Substitutions in a nanobody against a DUF3307 domain-containing protein

The target, a DUF3307 domain-containing protein from Actinomycetes: MTGAAVFAAVLGTYLVAHQVGDYWVQTDHQAQTKGRPGWSGRWACTKHVATYTLTLALCLATVDWWLGMPVQPAWAAAGLTVSAVTHYWADRRATLAWLADLLGSGGFYRAGTGLATGAAHLDQSWHWLWLGIAALITTGP

The starting binder, a nanobody: QLQLVESGGGLVQAGGSMRLSCAASRNIPLYKMGWHRQAPGKQRELVAKIGPAGINYADSVKGRFTISRDNTKNTVYLQMNSLKVEDTAVYYCAADLPPGLGTYWGQGTQVTVSS

Backbone model:
């Protein structure tokens, strides 16, 4: 596989694993608690990010093994770390809200109701951005 | 325990061909098998990988080297064509188990390409 094909396989794997980690592995309690201030929020967010990152790692390792890819463990660890840190940061919620205000998207962030919110869209777009960067790092030089 | 034994190395002139073999002590159809090489004073680098469903080559050998396997003989091959002096290295066979279960290495075989 070319370097571009390896990157595409890693990115596709991360995007699939992201959906599983955020929507199937994450519990309702974690989703409702992880953005709260204090230790209960920090612990819930940590648990979510840990299981999410494990989901990414298992999916990556399986695809890498199955396709005979040249993924190096050290670069994969670096990419997964970047994903974990950026995922934790945004899932604390006040952080992403602050960024939305700074960049002029605060109104959009607070728009909508139920499952159709600007906050949800900005959250997912942030995670997708950092999964793209994580895939570049994972593929390495 | 999986044991890997490389063979087929030696001296060859530039432009020549050589085939390396890696005999495994167990069935290999579900292993990610591969070849690495280490030139004097350099880090070990990937040459080729073969998984259950895919093959990958280093850019420096693409089009010149071919990895294949014969699961009935539990053997992986590296066909090296159009050899260059820079291909001179110790070549190692590697077998990766499914994720989290480890990697096995052979002892290595010397390949020397003379001009």

The site comprises a helical surface carrying target A61, D64, W65, W66 and L67, the following loop at G68, M69 and P70, and the N-terminal M1. The binder's CDR1 meets target D64 and W65, its CDR2 hydrogen-bonds to the target backbone, and its CDR3 rests on target A61 and W65. Numbering is sequential along each chain and follows no antibody scheme. All structures and outcomes here are computational predictions, judged at the interface, and none is measured.

The first mutant, P52Y in CDR2, is predicted to impair binding. The proline lies against target W65 and W66, whereas the tyrosine version cannot be placed reliably on the target. A compact ring probably suits the space beside these tryptophans better, and the starting design remains the running best.

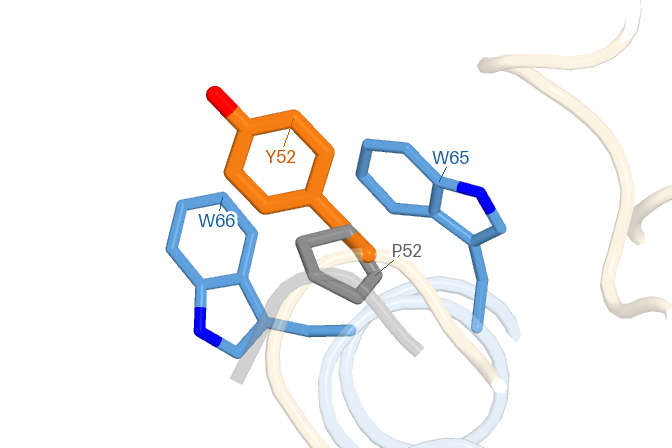
Binder P52Y beside target W65 and W66, with the old side chain gray, the new one orange and target residues blue. Each close-up shows one of several predicted models, with close polar atoms joined by dashes; some don't hold up in repeat predictions, and the text doesn't count them.

Combining P29F in CDR1 with G51A in CDR2 is predicted to be severely damaging. Binder P29 has no consistent target contact, and G51 only grazes target W65, W66 and G68, yet the mutant has no dependable binding mode. This pair alone cannot tell us which substitution is responsible.

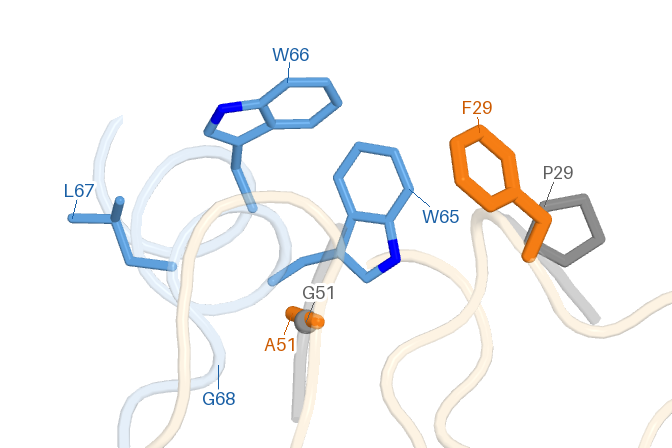
Binder G51A and P29F, overlaid on the earlier pose, with target W65 to G68.

N56P in CDR2 is expected to reduce affinity sharply. The asparagine hydrogen-bonds to the backbone of target M1, L67 and G68 and leans on M1 and P70. With proline, no convincing complex emerges, plausibly because it cannot donate hydrogen bonds and also constrains the binder's backbone.

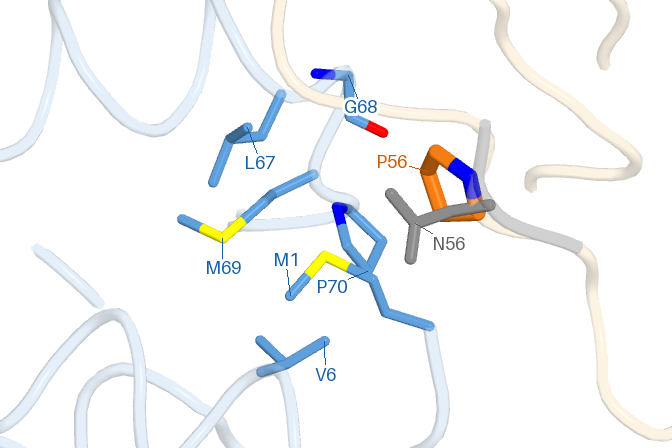
Binder N56P, overlaid on the earlier pose, with target M1, V6 and L67 to P70.

I55L in CDR2 with L97G in CDR3 is predicted to be tolerated, without gain, and is not kept. Binder residue 55 retains its main-chain hydrogen bond to target M1, and residue 97 still only brushes target W65. Binder N56 loses its bond to target L67 at no apparent net cost.

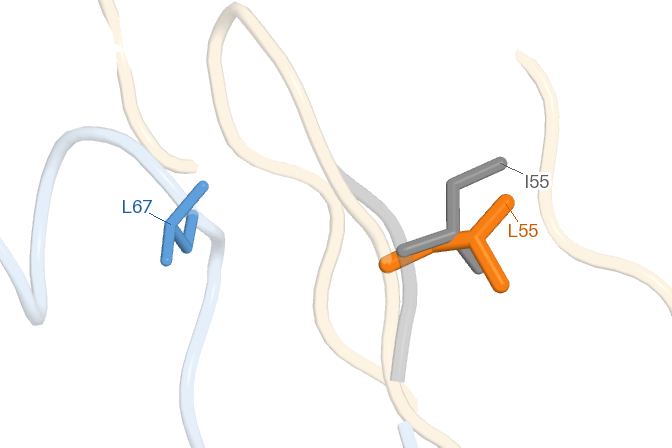
Binder I55L near target L67.

The mutant carrying K32L in CDR1 and P98A in CDR3 is predicted to impair binding greatly. Binder K32 forms a salt bridge with target D64, hydrogen-bonds to the M69 backbone and lies along W65 and G68, while binder P98 touches target W65. The mutant's placement is uncertain. Leucine cannot replace lysine's polar interactions, a likely cause, although P98A may contribute.

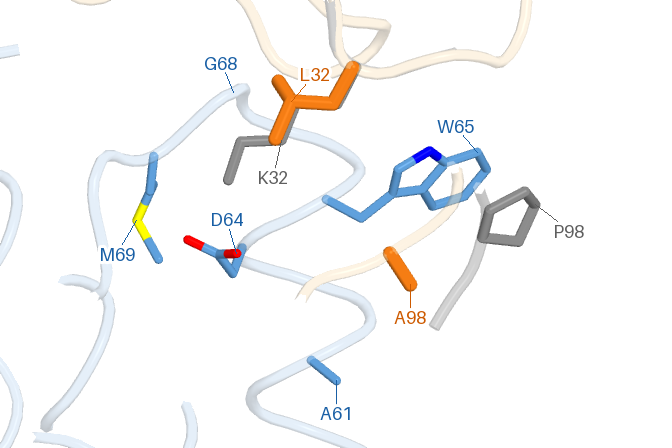
Binder K32L and P98A, overlaid on the earlier pose, with target A61, D64, W65, G68 and M69.

I55H together with P98F is predicted to be advantageous, and this mutant becomes the running best. The main-chain hydrogen bond of binder residue 55 shifts from target M1 to L67, while binder N56 gives up its own bond to L67. Binder F98 lightly touches target T62, where proline had rested on W65. These contacts do not clearly explain the gain, and neither substitution can take sole credit.

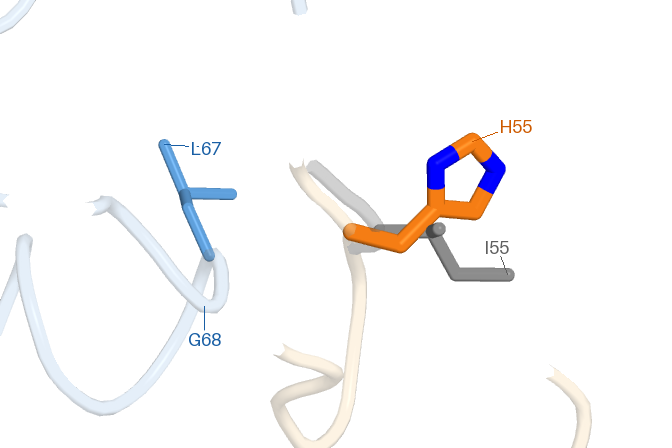
Binder I55H with target L67 and G68.

On this new background, L30I in CDR1 with F98M is predicted to be neutral, so the running best stands. Binder residue 30 keeps its backbone hydrogen bond to target W65, and the methionine settles against target A61, while framework L46 loses contact with target P70. Position 98 seems to accept more than one large hydrophobic side chain.

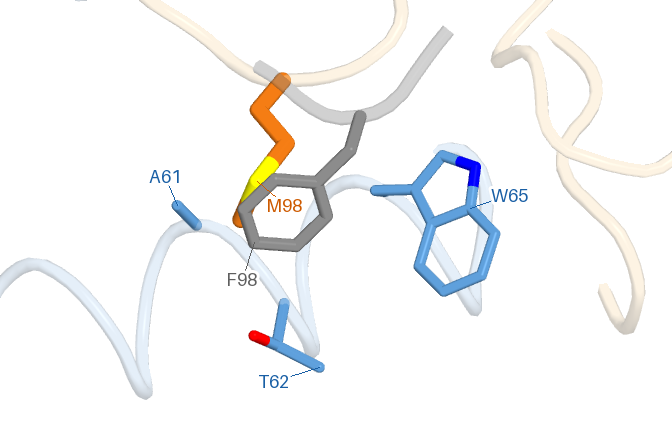
Binder F98M with target A61, T62 and W65.

Pairing K32M with F98H is expected to reduce affinity greatly. No reliable complex is found, so neither the lysine's network nor the light contact of binder F98 with target T62 has a clear replacement. Methionine approaches lysine's length but lacks its charge, which again suggests that the salt bridge to target D64 matters, though the histidine's share is unknown.

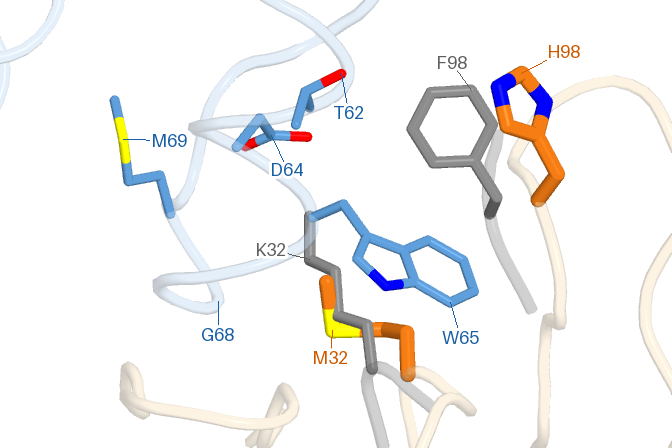
Binder K32M and F98H with target T62, D64, W65, G68 and M69.

Y31E, alone in CDR1, is predicted to be highly damaging. The tyrosine only skims target W65, so direct contacts do not explain why the mutant lacks a well-defined position on the target. The ring may support the shape of CDR1, or a negative charge may be unwelcome near target D64.

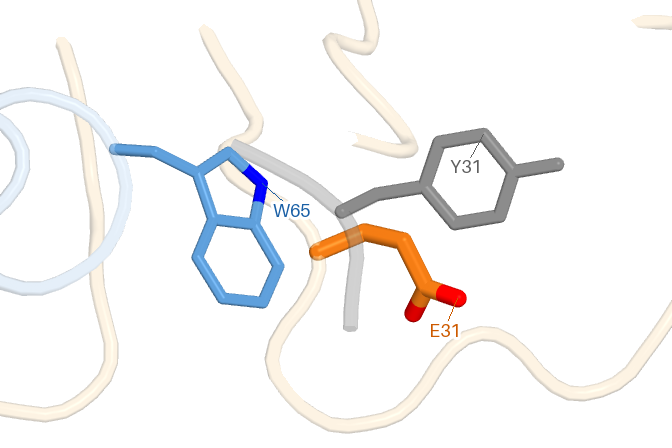
Binder Y31E beside target W65.

The CDR2 substitutions G51S and N56T are together predicted to impair binding severely. In the running best, binder G51 sits at the edge of target W65, W66 and G68, and binder N56 bonds to the target G68 backbone and touches P70. The mutant yields no trustworthy arrangement. Serine may crowd the site, and threonine may be a poor stand-in for the longer amide.

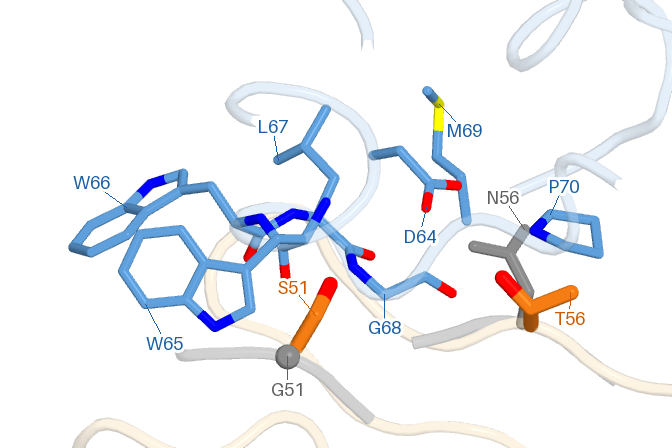
Binder N56T and G51S, overlaid on the earlier pose, with target D64 to P70.

A53V with G54Y, also in CDR2, is predicted to be very damaging. Binder A53 nestles against target W66 and pairs with its backbone, while binder G54 grazes target W66 to G68. The mutant cannot be positioned with confidence, perhaps because bulkier residues keep the two backbones apart.

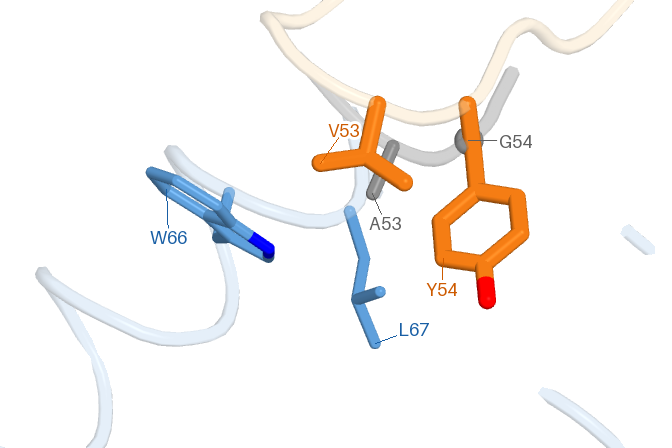
Binder G54Y and A53V with target W66 and L67.

N56D, combined with the reversion F98P, is expected to reduce affinity steeply. No credible complex remains to show the contacts of binder residue 56 with target G68 and P70, or of binder residue 98 with target T62. The starting design accommodates P98, so suspicion falls on aspartate, whose charged side chain cannot donate a hydrogen bond to a backbone carbonyl.

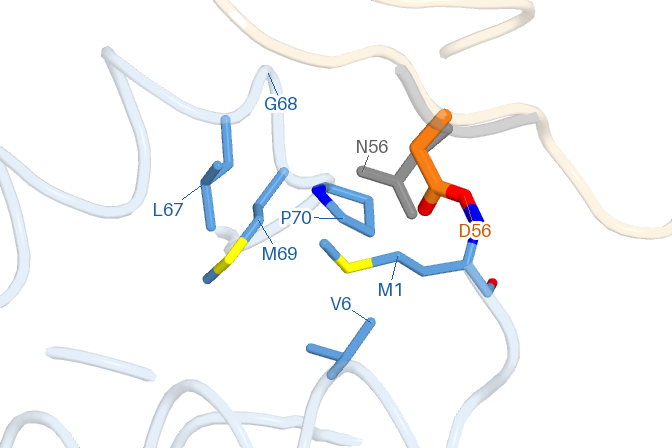
Binder N56D with target M1, V6 and L67 to P70.

P99L in CDR3 is predicted to improve binding greatly and joins the running best. Where the proline contacts only target A61, leucine reaches L60, A61 and D64. The backbone hydrogen bond to target W65 also passes from binder L30 to P29. A longer aliphatic side chain probably helps by covering more of the helix's nonpolar surface.

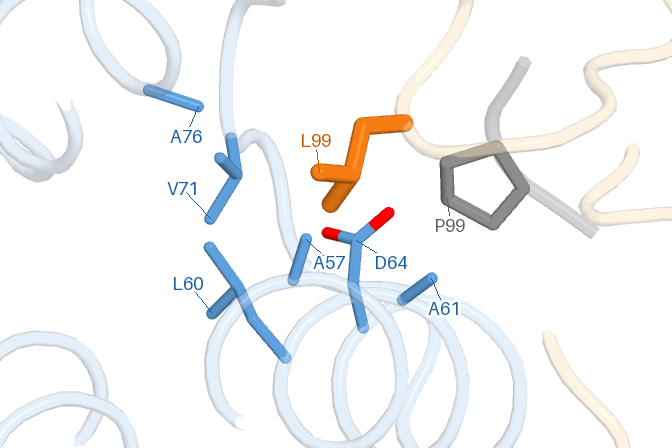
Binder P99L, with the two designs superimposed, among target A57, L60, A61, D64, V71 and A76.

Next, P29F with L30G is expected to enhance affinity, and both are carried forward. Binder F29 keeps the backbone bond to target W65 and now also presses against that tryptophan, while residue 30 stays marginal. In CDR3, F98 gains contact with target T62, and L99 trades target L60 and D64 for A57 and L58. Aromatic packing may explain the gain, but the glycine's flexibility could matter too.

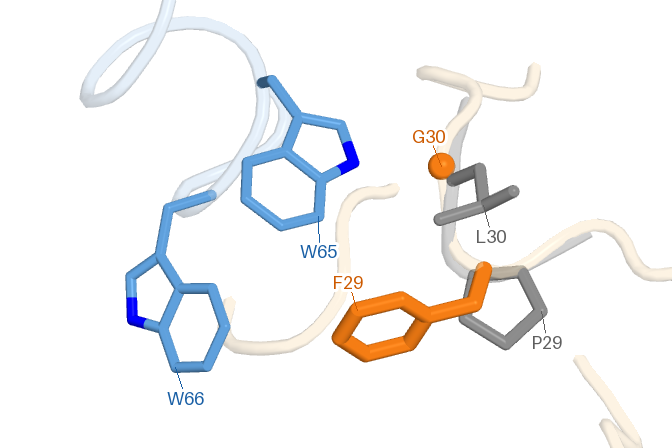
Binder P29F and L30G with target W65 and W66.

G51A, now made singly, is predicted to be strongly damaging. Like glycine, the alanine only brushes target W65 to G68, but its neighbors change. Binder H55, which by now bonds to the backbone of both target M1 and L67, loses these bonds, and binder N56 loses a bond to M1. New packing by binder K49, A53 and L99 does not compensate. Even a methyl group seems to disturb CDR2, which may also explain the earlier mutants at position 51.

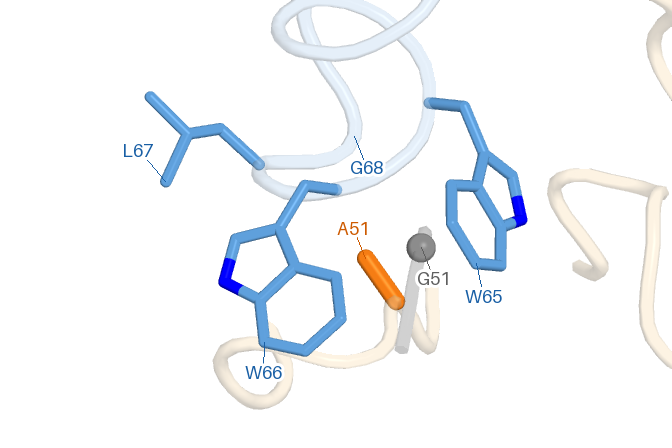
Binder G51A with target W65, W66, L67 and G68.

M33L in CDR1 with G54T is predicted to impair binding heavily. Binder residue 33 makes no lasting target contact in either form. The threonine meets target L67, and binder K49 and N56 gain contacts, but H55 loses its backbone bonds to target M1 and L67, and F98 leaves target T62. The new contacts appear a poor exchange, though M33L could also act indirectly.

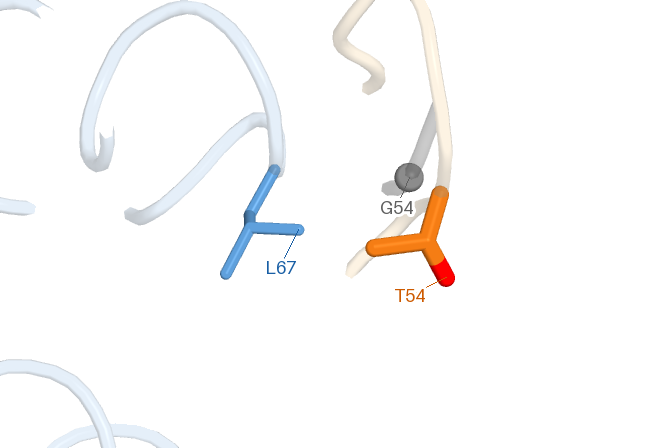
Binder G54T beside target L67.

G54T with N56T is expected to reduce affinity, though less drastically. Binder T54 lies against target M1 and L67, while T56 keeps the asparagine's contacts with target G68 and P70 but drops those with M1. Binder H55 loses its bond to target L67, and K32 and F98 lose some packing as K49 and L99 gain some. Both G54T mutants disturb H55, suggesting that glycine helps align the loop's backbone.

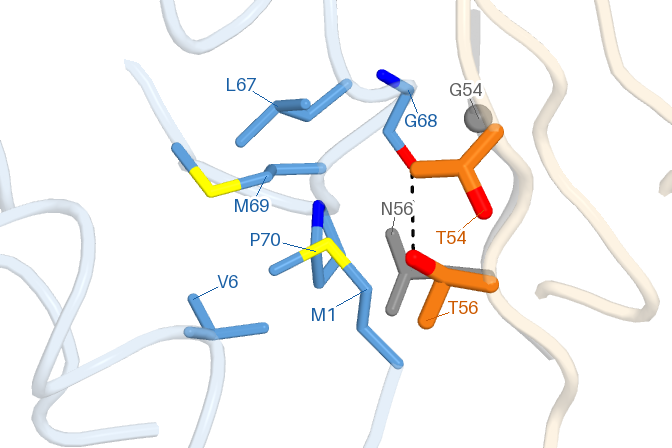
Binder N56T and G54T with target M1, V6 and L67 to P70.

The best design overall carries P29F, L30G, I55H, P98F and P99L. Its interface is modelled with confidence, and it is predicted to bind far better than the starting nanobody.

Its sequence: QLQLVESGGGLVQAGGSMRLSCAASRNIFGYKMGWHRQAPGKQRELVAKIGPAGHNYADSVKGRFTISRDNTKNTVYLQMNSLKVEDTAVYYCAADLFLGLGTYWGQGTQVTVSS

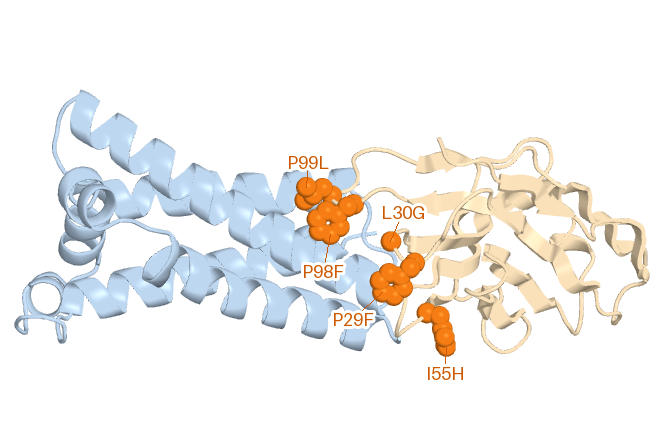
The whole final complex, with the target pale blue, the binder pale orange and side chains that differ from the start as orange spheres.

Against this target, the predictions favor a binder that preserves its polar contacts and adds hydrophobic cover along the helix. The clearest gain is leucine at binder position 99, which finally lies over target A57, L58 and A61. Phenylalanine at 29, against target W65, and at 98, against target A61 and T62, is also favored, although these arrive together with G30 and H55 respectively. The polar anchors appear to be a positively charged K32 facing target D64, the neutral amide of N56 bonding to the target backbone, and the main chain of binder A53 and H55.

The predictions also favor a compact CDR2, with G51, P52, A53 and G54 unchanged. Single substitutions argue against enlarging binder G51, placing a large aromatic at 52, proline at 56 or glutamate at 31. Paired ones argue, less directly, against removing the charge at 32, adding bulk at 53 and 54, or using threonine or aspartate at 56. Residues that hardly touch the target, such as binder Y31 and G51, should not be assumed free to change.